Side-chain replacements in a minibinder against the ribonuclease P protein component

The target is the ribonuclease P protein component from Pseudomonadota.

Target sequence: MHKTDEFSSVFAFRRALRGQYFMLHYRPNALTTARLGVVVAKKLAKRANVRNLVKRIARELFRRQRCGLPAHDLIVRLHAPVVKATRADINRDLLQLFGRLPRT

Starting binder sequence: QSELRFFLVIFRPGGETYFMILIAADEREAARAVQRVVSPSTRIEAYEIDVDAEDEEFYRRQAARSRRFLRRLAAQ

The two are predicted to dock like this:
């Protein structure tokens, strides 16, 4: 059974950068600009105000960075709890992830 | 806020981690959709995600790609 190979050929989001709190999944798109999705699992951030804060920070940083980013579909995914993270910690982690995207 | 329920499904069928976005009624349905096309021993994680109305088109597009892929695998 070669379903793993078919998964590889169809799923472009195998490329990822790992941060302290977030993963940044990325793949080239057929557009002229980057696009962002933000994934905050309810399991990792059960309170809606926390999930909304994370999404707001990610979208604001993306908006400021967008013109300098490659034309990729991007998914920012929370992978660790942010209970003890400050807003500055979240900003720093996301910013370094965007900065690490390949530019070629 | 989106009326549709979106799920991130994560699985490792051959040691590499994959994820897809699905529209489903609940976590169990989302996980089951992937389980049908991978071995019974493959561990599957499904998480509901918040999707605002302004992001809905992006996630719907990803979910449609996921369903097309799953249909192709099921047909094999």
């Amino acid at each position: 059974m070669h379903k793993t190979d078919e998964f590889s050929s169809v799923f472009a989001f195998r490329r990822a950068l790992r941060g302290q709190y977030f993963m940044l999944h990325y793949r080239p798109n057929a557009l002229t600009t980057a696009r962002l999705g933000v994934v905050v699992a309810k399991k990792l951030a059960k309170r809606a105000n926390v999930r909304n804060l994370v999404k707001r920070i990610a979208r604001e940083l993306f908006r400021r960075q967008r013109c300098g980013l490659p034309a990729h579909d991007l998914i920012v995914r929370l992978h660790a709890p942010v209970v003890k993270a400050t807003r500055a910690d979240i900003n720093r982690d996301l910013l370094q992830l965007f900065g690490r995207l390949p530019r070629t | 806020q989106s009326e549709l329920r979106f799920f991130l499904v994560i699985f490792r069928p051959g040691g590499e981690t994959y994820f897809m976005i699905l529209i489903a009624a609940d976590e169990r349905e989302a996980a089951r959709a992937v389980q049908r096309v991978v071995s019974p021993s493959t561990r599957i994680e499904a998480y509901e995600i918040d999707v605002d109305a302004e992001d809905e088109e992006f996630y719907r597009r990803q979910a449609a790609r996921s369903r097309r892929f799953l249909r192709r695998l099921a047909a094999q």

All structures and outcomes here are computed predictions, and none has been checked at the bench.

1. Here's my read on V37R+I49R+Y59E: probably no real difference in predicted affinity, so the starting binder remains the parent sequence. Binder positions 49 and 59 both let go of target V39, and Y59's hydrogen bond to the target V38 backbone disappears. Position 37 only grazes the target either way. The binder docks differently, so the tie says little about those contacts in the original orientation.

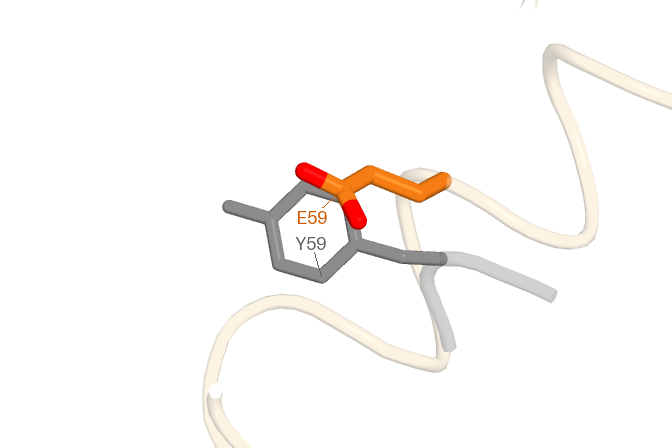
Y59E with the old binder overlaid on the new pose, old side chain gray and new orange; target residues, otherwise blue, are too distant to appear. These views use one predicted model apiece and draw its polar contacts as dashes; the text goes by what most predictions agree on, which may be fewer bonds.

2. The predicted affinity conferred by F19L+R61Q far exceeds that of the parent sequence. Binder L19 still lies against target F13 and H25 and adds a backbone-to-backbone hydrogen bond with F13, while binder I10 reaches target R77. Q61 trades a like-charge encounter with target R35 for a hydrogen bond. Either replacement could be responsible, and both carry forward.

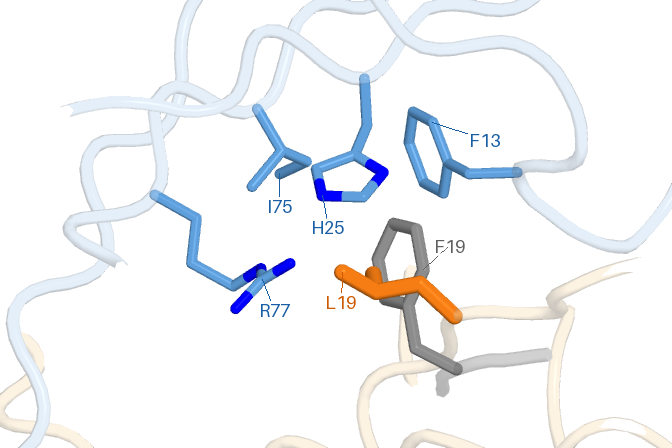
F19L beside target F13, H25, I75 and R77.

3. Variant L19Y gives a predicted affinity loss and is dropped. Tyrosine keeps leucine's contacts with target F13 and H25, but binder I10, Y47 and F69 lose target R77, A41 and S8, respectively. The larger ring may disturb the surrounding fit.

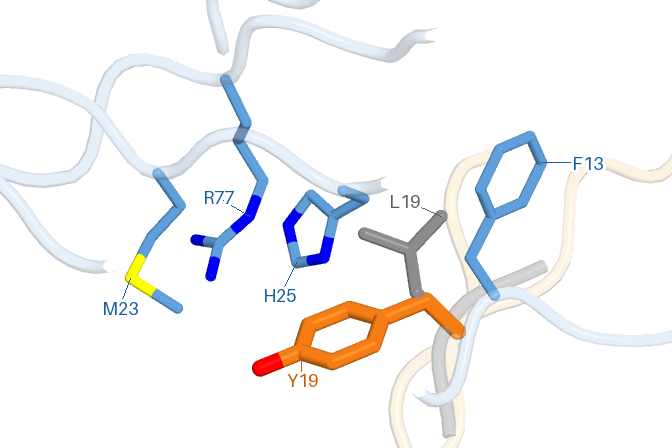
L19Y with target F13, M23, H25 and R77.

4. What is modeled in this round is E16D+I21V, and it appears to leave binding about the same. The shorter acid at binder position 16 still forms a salt bridge with target R14, and V21 merely brushes target I75. The parent sequence stays.

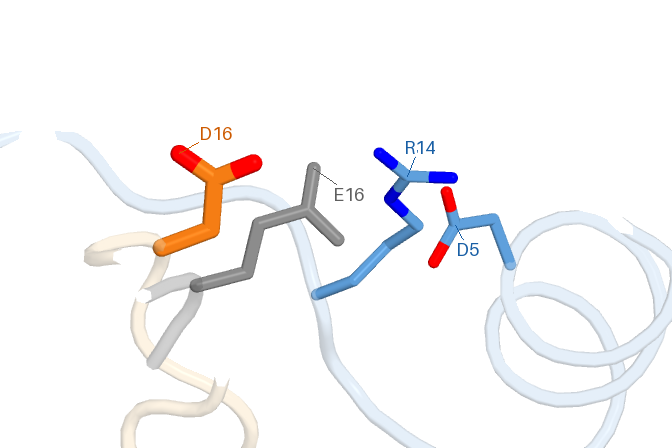
E16D near target D5 and R14.

5. According to the structural model, R65N leaves binding essentially unchanged, and it is not kept. Asparagine removes a positive charge near target R27 and R35 and rests on target F11 instead of R27. Any electrostatic relief may be offset by lost packing, including that of binder F69 on target A12.

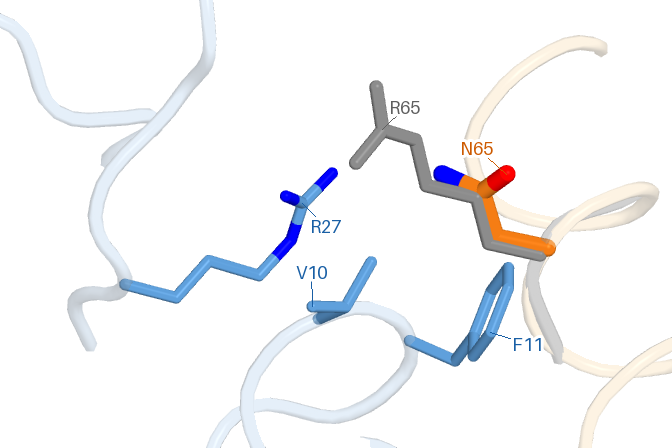
R65N with target V10, F11 and R27.

6. Applied to this binder, E48R+I49Y is predicted to be highly detrimental and is discarded. In the parent sequence, E48 skims target A41 and K42, and I49 touches target V39. Arginine near a lysine, or extra bulk at 49, could be unfavorable, but the variant cannot be placed reliably, so its contacts are unknown.

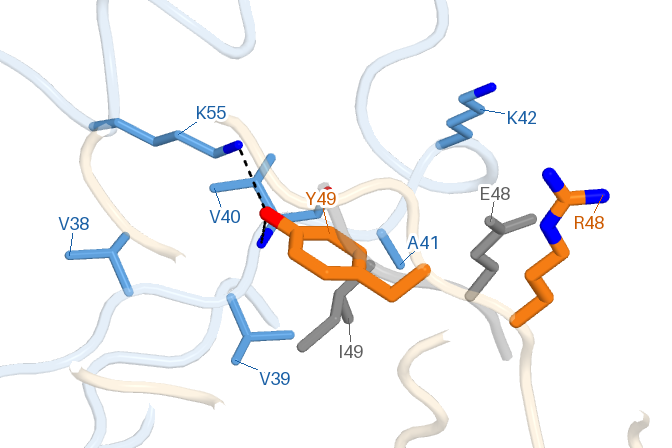
E48R+I49Y with target V38, V39, V40, A41, K42 and K55.

7. My read on M20L: probably a large gain in predicted affinity. The binder's methionine has no stable target contact, whereas leucine settles against target A12, and binder Y47 picks up target V39. A branched, less flexible hydrophobe may seat this strand better. M20L joins the parent sequence.

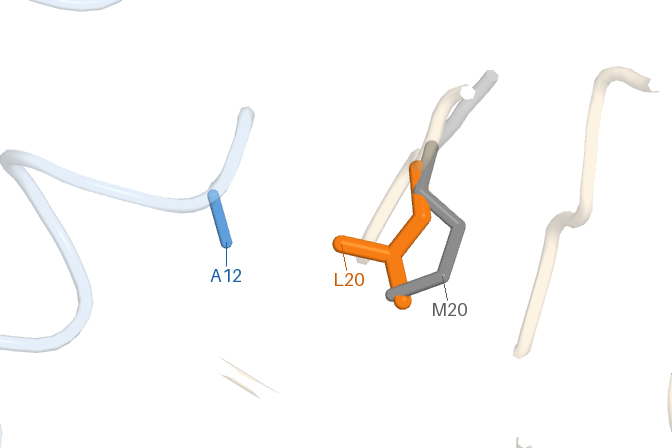
M20L next to target A12.

8. The affinity expected from L19V+Y59N falls far below that of the parent sequence, which stays. V19 holds the backbone hydrogen bond to target F13 but no longer packs against F13 or H25, and N59 loses the bond to the target V38 backbone. Both side chains may simply be too short.

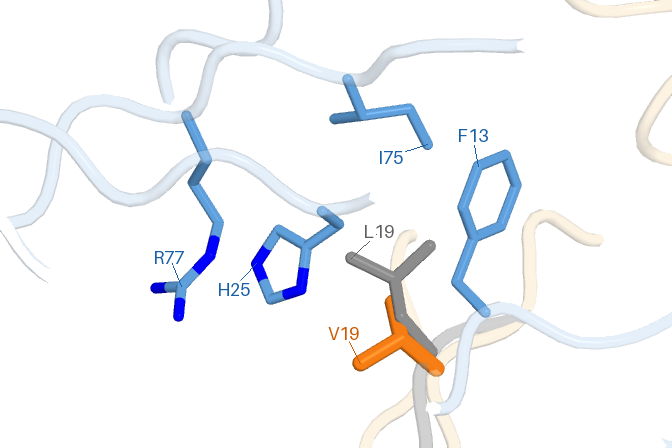
L19V with target F13, H25, I75 and R77.

9. Variant E16Q+Y47D+R72Y comes out at about parity in predicted affinity and is not adopted. Q16 exchanges a salt bridge with target R14 for a hydrogen bond to its backbone. D47 swaps packing on target V39 and A41 for a salt bridge with target K43, and Y72 touches target T4 as well as F7. These trades plausibly cancel.

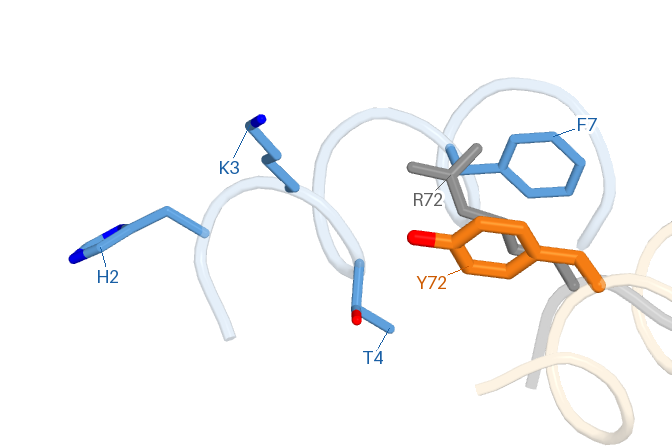
R72Y among target H2, K3, T4 and F7.

10. Modeled next is L19Y+Y47F, which appears to impair binding severely and is set aside. Y19 retains leucine's partners, but binder I10 again loses target R77. F47 moves from target V39 and A41 to K43. This round alone cannot separate the two effects.

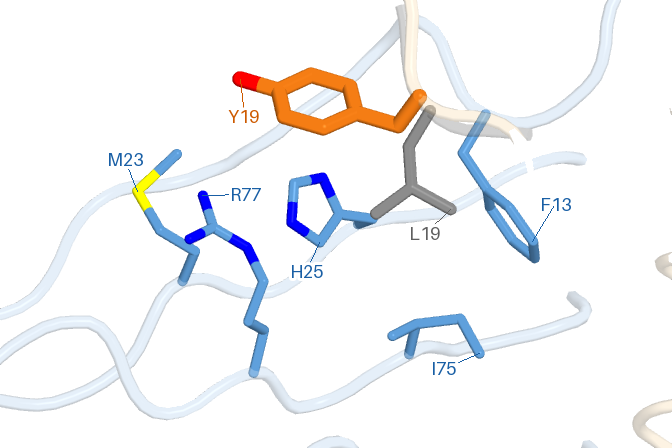
L19Y amid target F13, M23, H25, I75 and R77.

11. According to the model, D50Q+R65E+F69M sharply decreases binding, so the parent sequence stands. Q50 keeps its backbone hydrogen bond to target K55, and E65 turns repulsion from target R27 into a salt bridge. M69 keeps target F11 but shifts from S8 and A12 to F7 and V10. Losing the aromatic ring may outweigh the new charge pair, though no replacement is isolated.

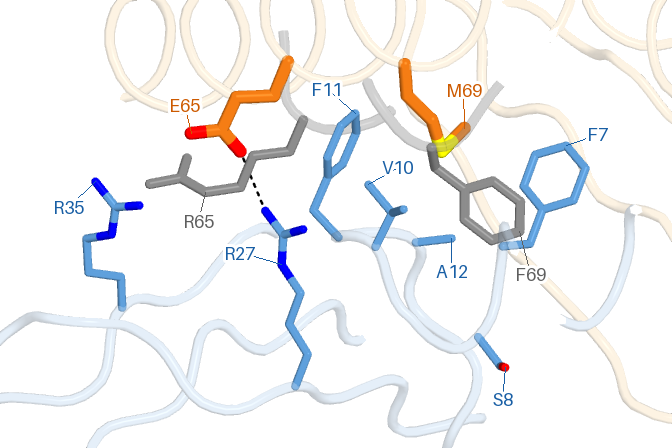
R65E+F69M with target F7, S8, V10, F11, A12, R27 and R35.

12. Applied to the parent sequence that now carries L20, L19Y is predicted to be strongly detrimental and is rejected. The ring still touches target F13 and H25, but the backbone hydrogen bond with F13 is gone, as is binder I10's contact with target R77. Tyrosine seems to fit poorly here, even with nothing else changed.

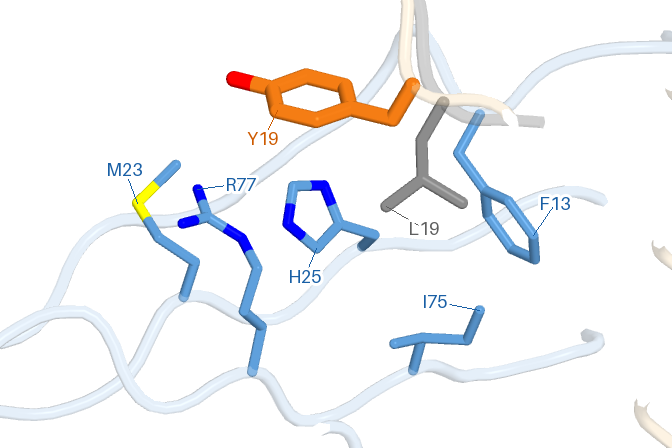
L19Y alongside target F13, M23, H25, I75 and R77.

13. Here's my read on S2P+L19Y+R65Y: probably a loss in predicted affinity, so nothing carries forward. Binder position 2 has no lasting contact before or after, and Y65 stays on target F11 and R27 without arginine's charge. Y19 keeps its partners, but binder I10 parts from target R77 once more. Given rounds 3 and 12, L19Y is my main suspect.

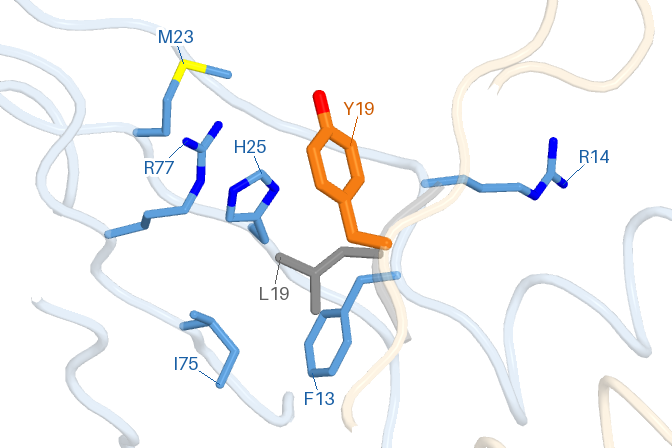
L19Y with target F13, R14, M23, H25, I75 and R77.

14. The computed affinity of Q62Y+F69E trails that of the parent sequence by a wide margin, and the pair is dropped. Y62 lies against target F11 and F13 but forfeits glutamine's hydrogen bonds to target R27 and D73. E69 retains target F11 while losing S8 and A12. The binder shifts, perhaps because polar and aromatic anchors weaken together.

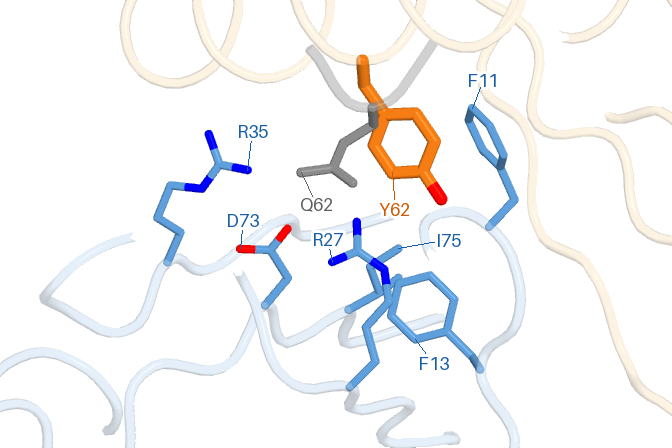
Q62Y among target F11, F13, R27, R35, D73 and I75.

15. Variant L8F+R65N+R68E yields a predicted affinity gain and becomes the parent sequence. Binder F8 offers a larger surface to the same target residues, V39 and R77. N65 and E68 stay on target F11, and binder R72 joins them. Shedding two arginines may suit this basic target, but R65N alone is neutral in round 5, so the gain may need the other replacements.

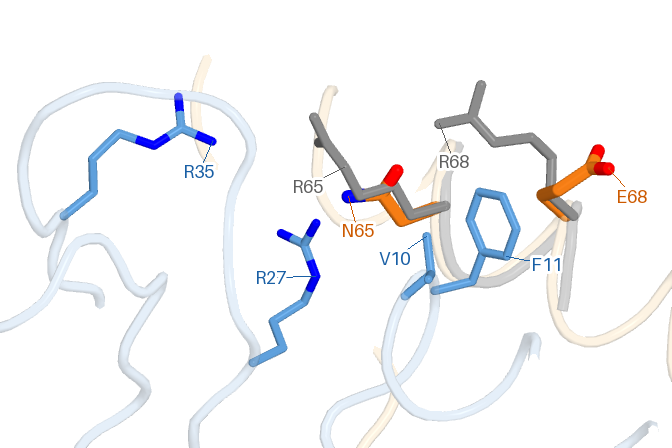
R65N+R68E near target V10, F11, R27 and R35.

16. What is modeled here is F69I, and it appears to weaken binding greatly, so F69 stays. Isoleucine reaches target F11 and A12 but not F7 or S8. Binder L19 also loses packing on target F13 and I75, and L20 on target A12. Hydrophobicity alone seems insufficient, and the broad ring may help seat the binder's strand as well.

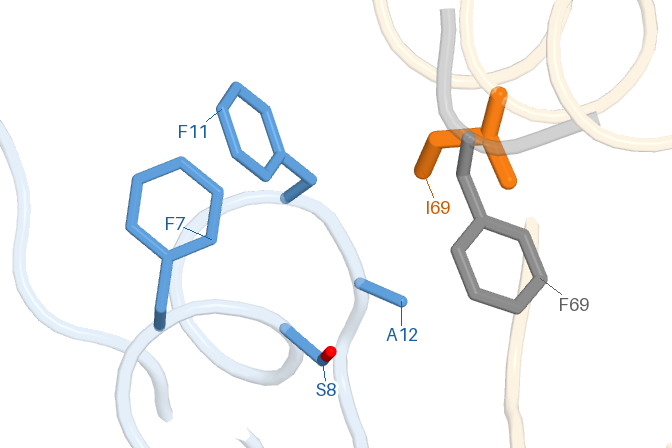
F69I with target F7, S8, F11 and A12.

17. In the structural model, N65K+L73P greatly decreases binding, and neither is kept. K65 returns a positive charge to the vicinity of target R27. P73 gives up leucine's contact with target F7, as does binder Q76, possibly because proline disrupts the end of the helix.

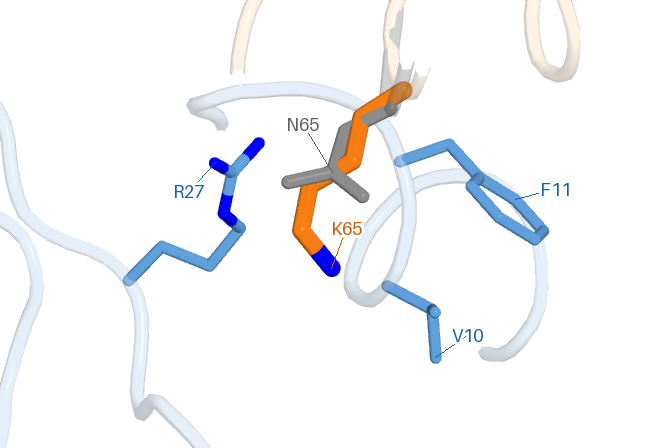
N65K beside target V10, F11 and R27.

18. Applied to this binder, F58G+Y59K is predicted to be very harmful to binding and is discarded. Binder F58 covers target R35, L36, G37, D73 and I75, while Y59 bonds to the target V38 backbone and touches V39. Neither new residue holds a contact, and the binder adopts another orientation, suggesting that the aromatic pair anchors it.

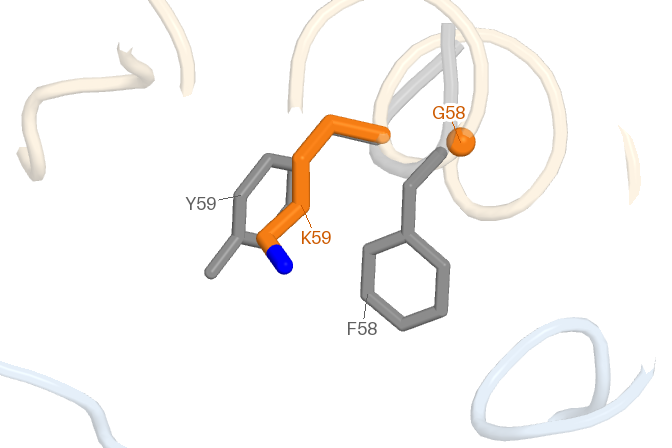
F58G+Y59K with the old binder overlaid on the new pose and no target residue near enough to draw.

The best design is the one from round 15, carrying L8F+F19L+M20L+R61Q+R65N+R68E. It is predicted to bind far better than the start, with a confidently modeled interface.

Final sequence: QSELRFFFVIFRPGGETYLLILIAADEREAARAVQRVVSPSTRIEAYEIDVDAEDEEFYRQQAANSREFLRRLAAQ

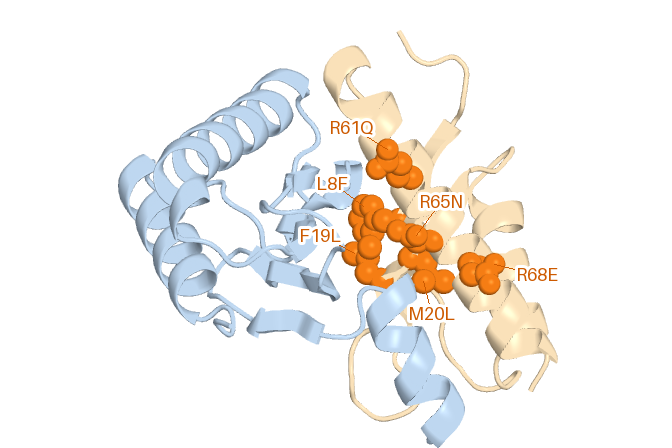
The final complex, target pale blue and binder pale orange, with side chains that differ from the start as orange spheres.

The predictions favor leucines at binder positions 19 and 20, covering target A12, F13 and H25, with a backbone hydrogen bond from 19 to F13. They also favor aromatics along the binder's second helix: F69 against target F7, S8, F11 and A12, and F58 and Y59 along target R35 to V39. Binder hydrophobes at 8, 10 and 49 cover target V39 and R77.

Around that core, the favored design meets a basic surface with neutral polar or acidic side chains. Binder Q61 and Q62 hydrogen-bond to target R35 and D73, while binder E16, D50, D52 and D55 pair with target arginines. Position 16 seems tolerant, and a new salt bridge does not guarantee a gain.

The clearest things to avoid are tyrosine at binder position 19 and isoleucine at 69, each tested alone. Combined replacements also argue, less directly, against valine at 19, other nonaromatic residues at 69, proline at 73, E48R+I49Y, and removing both rings at 58 and 59.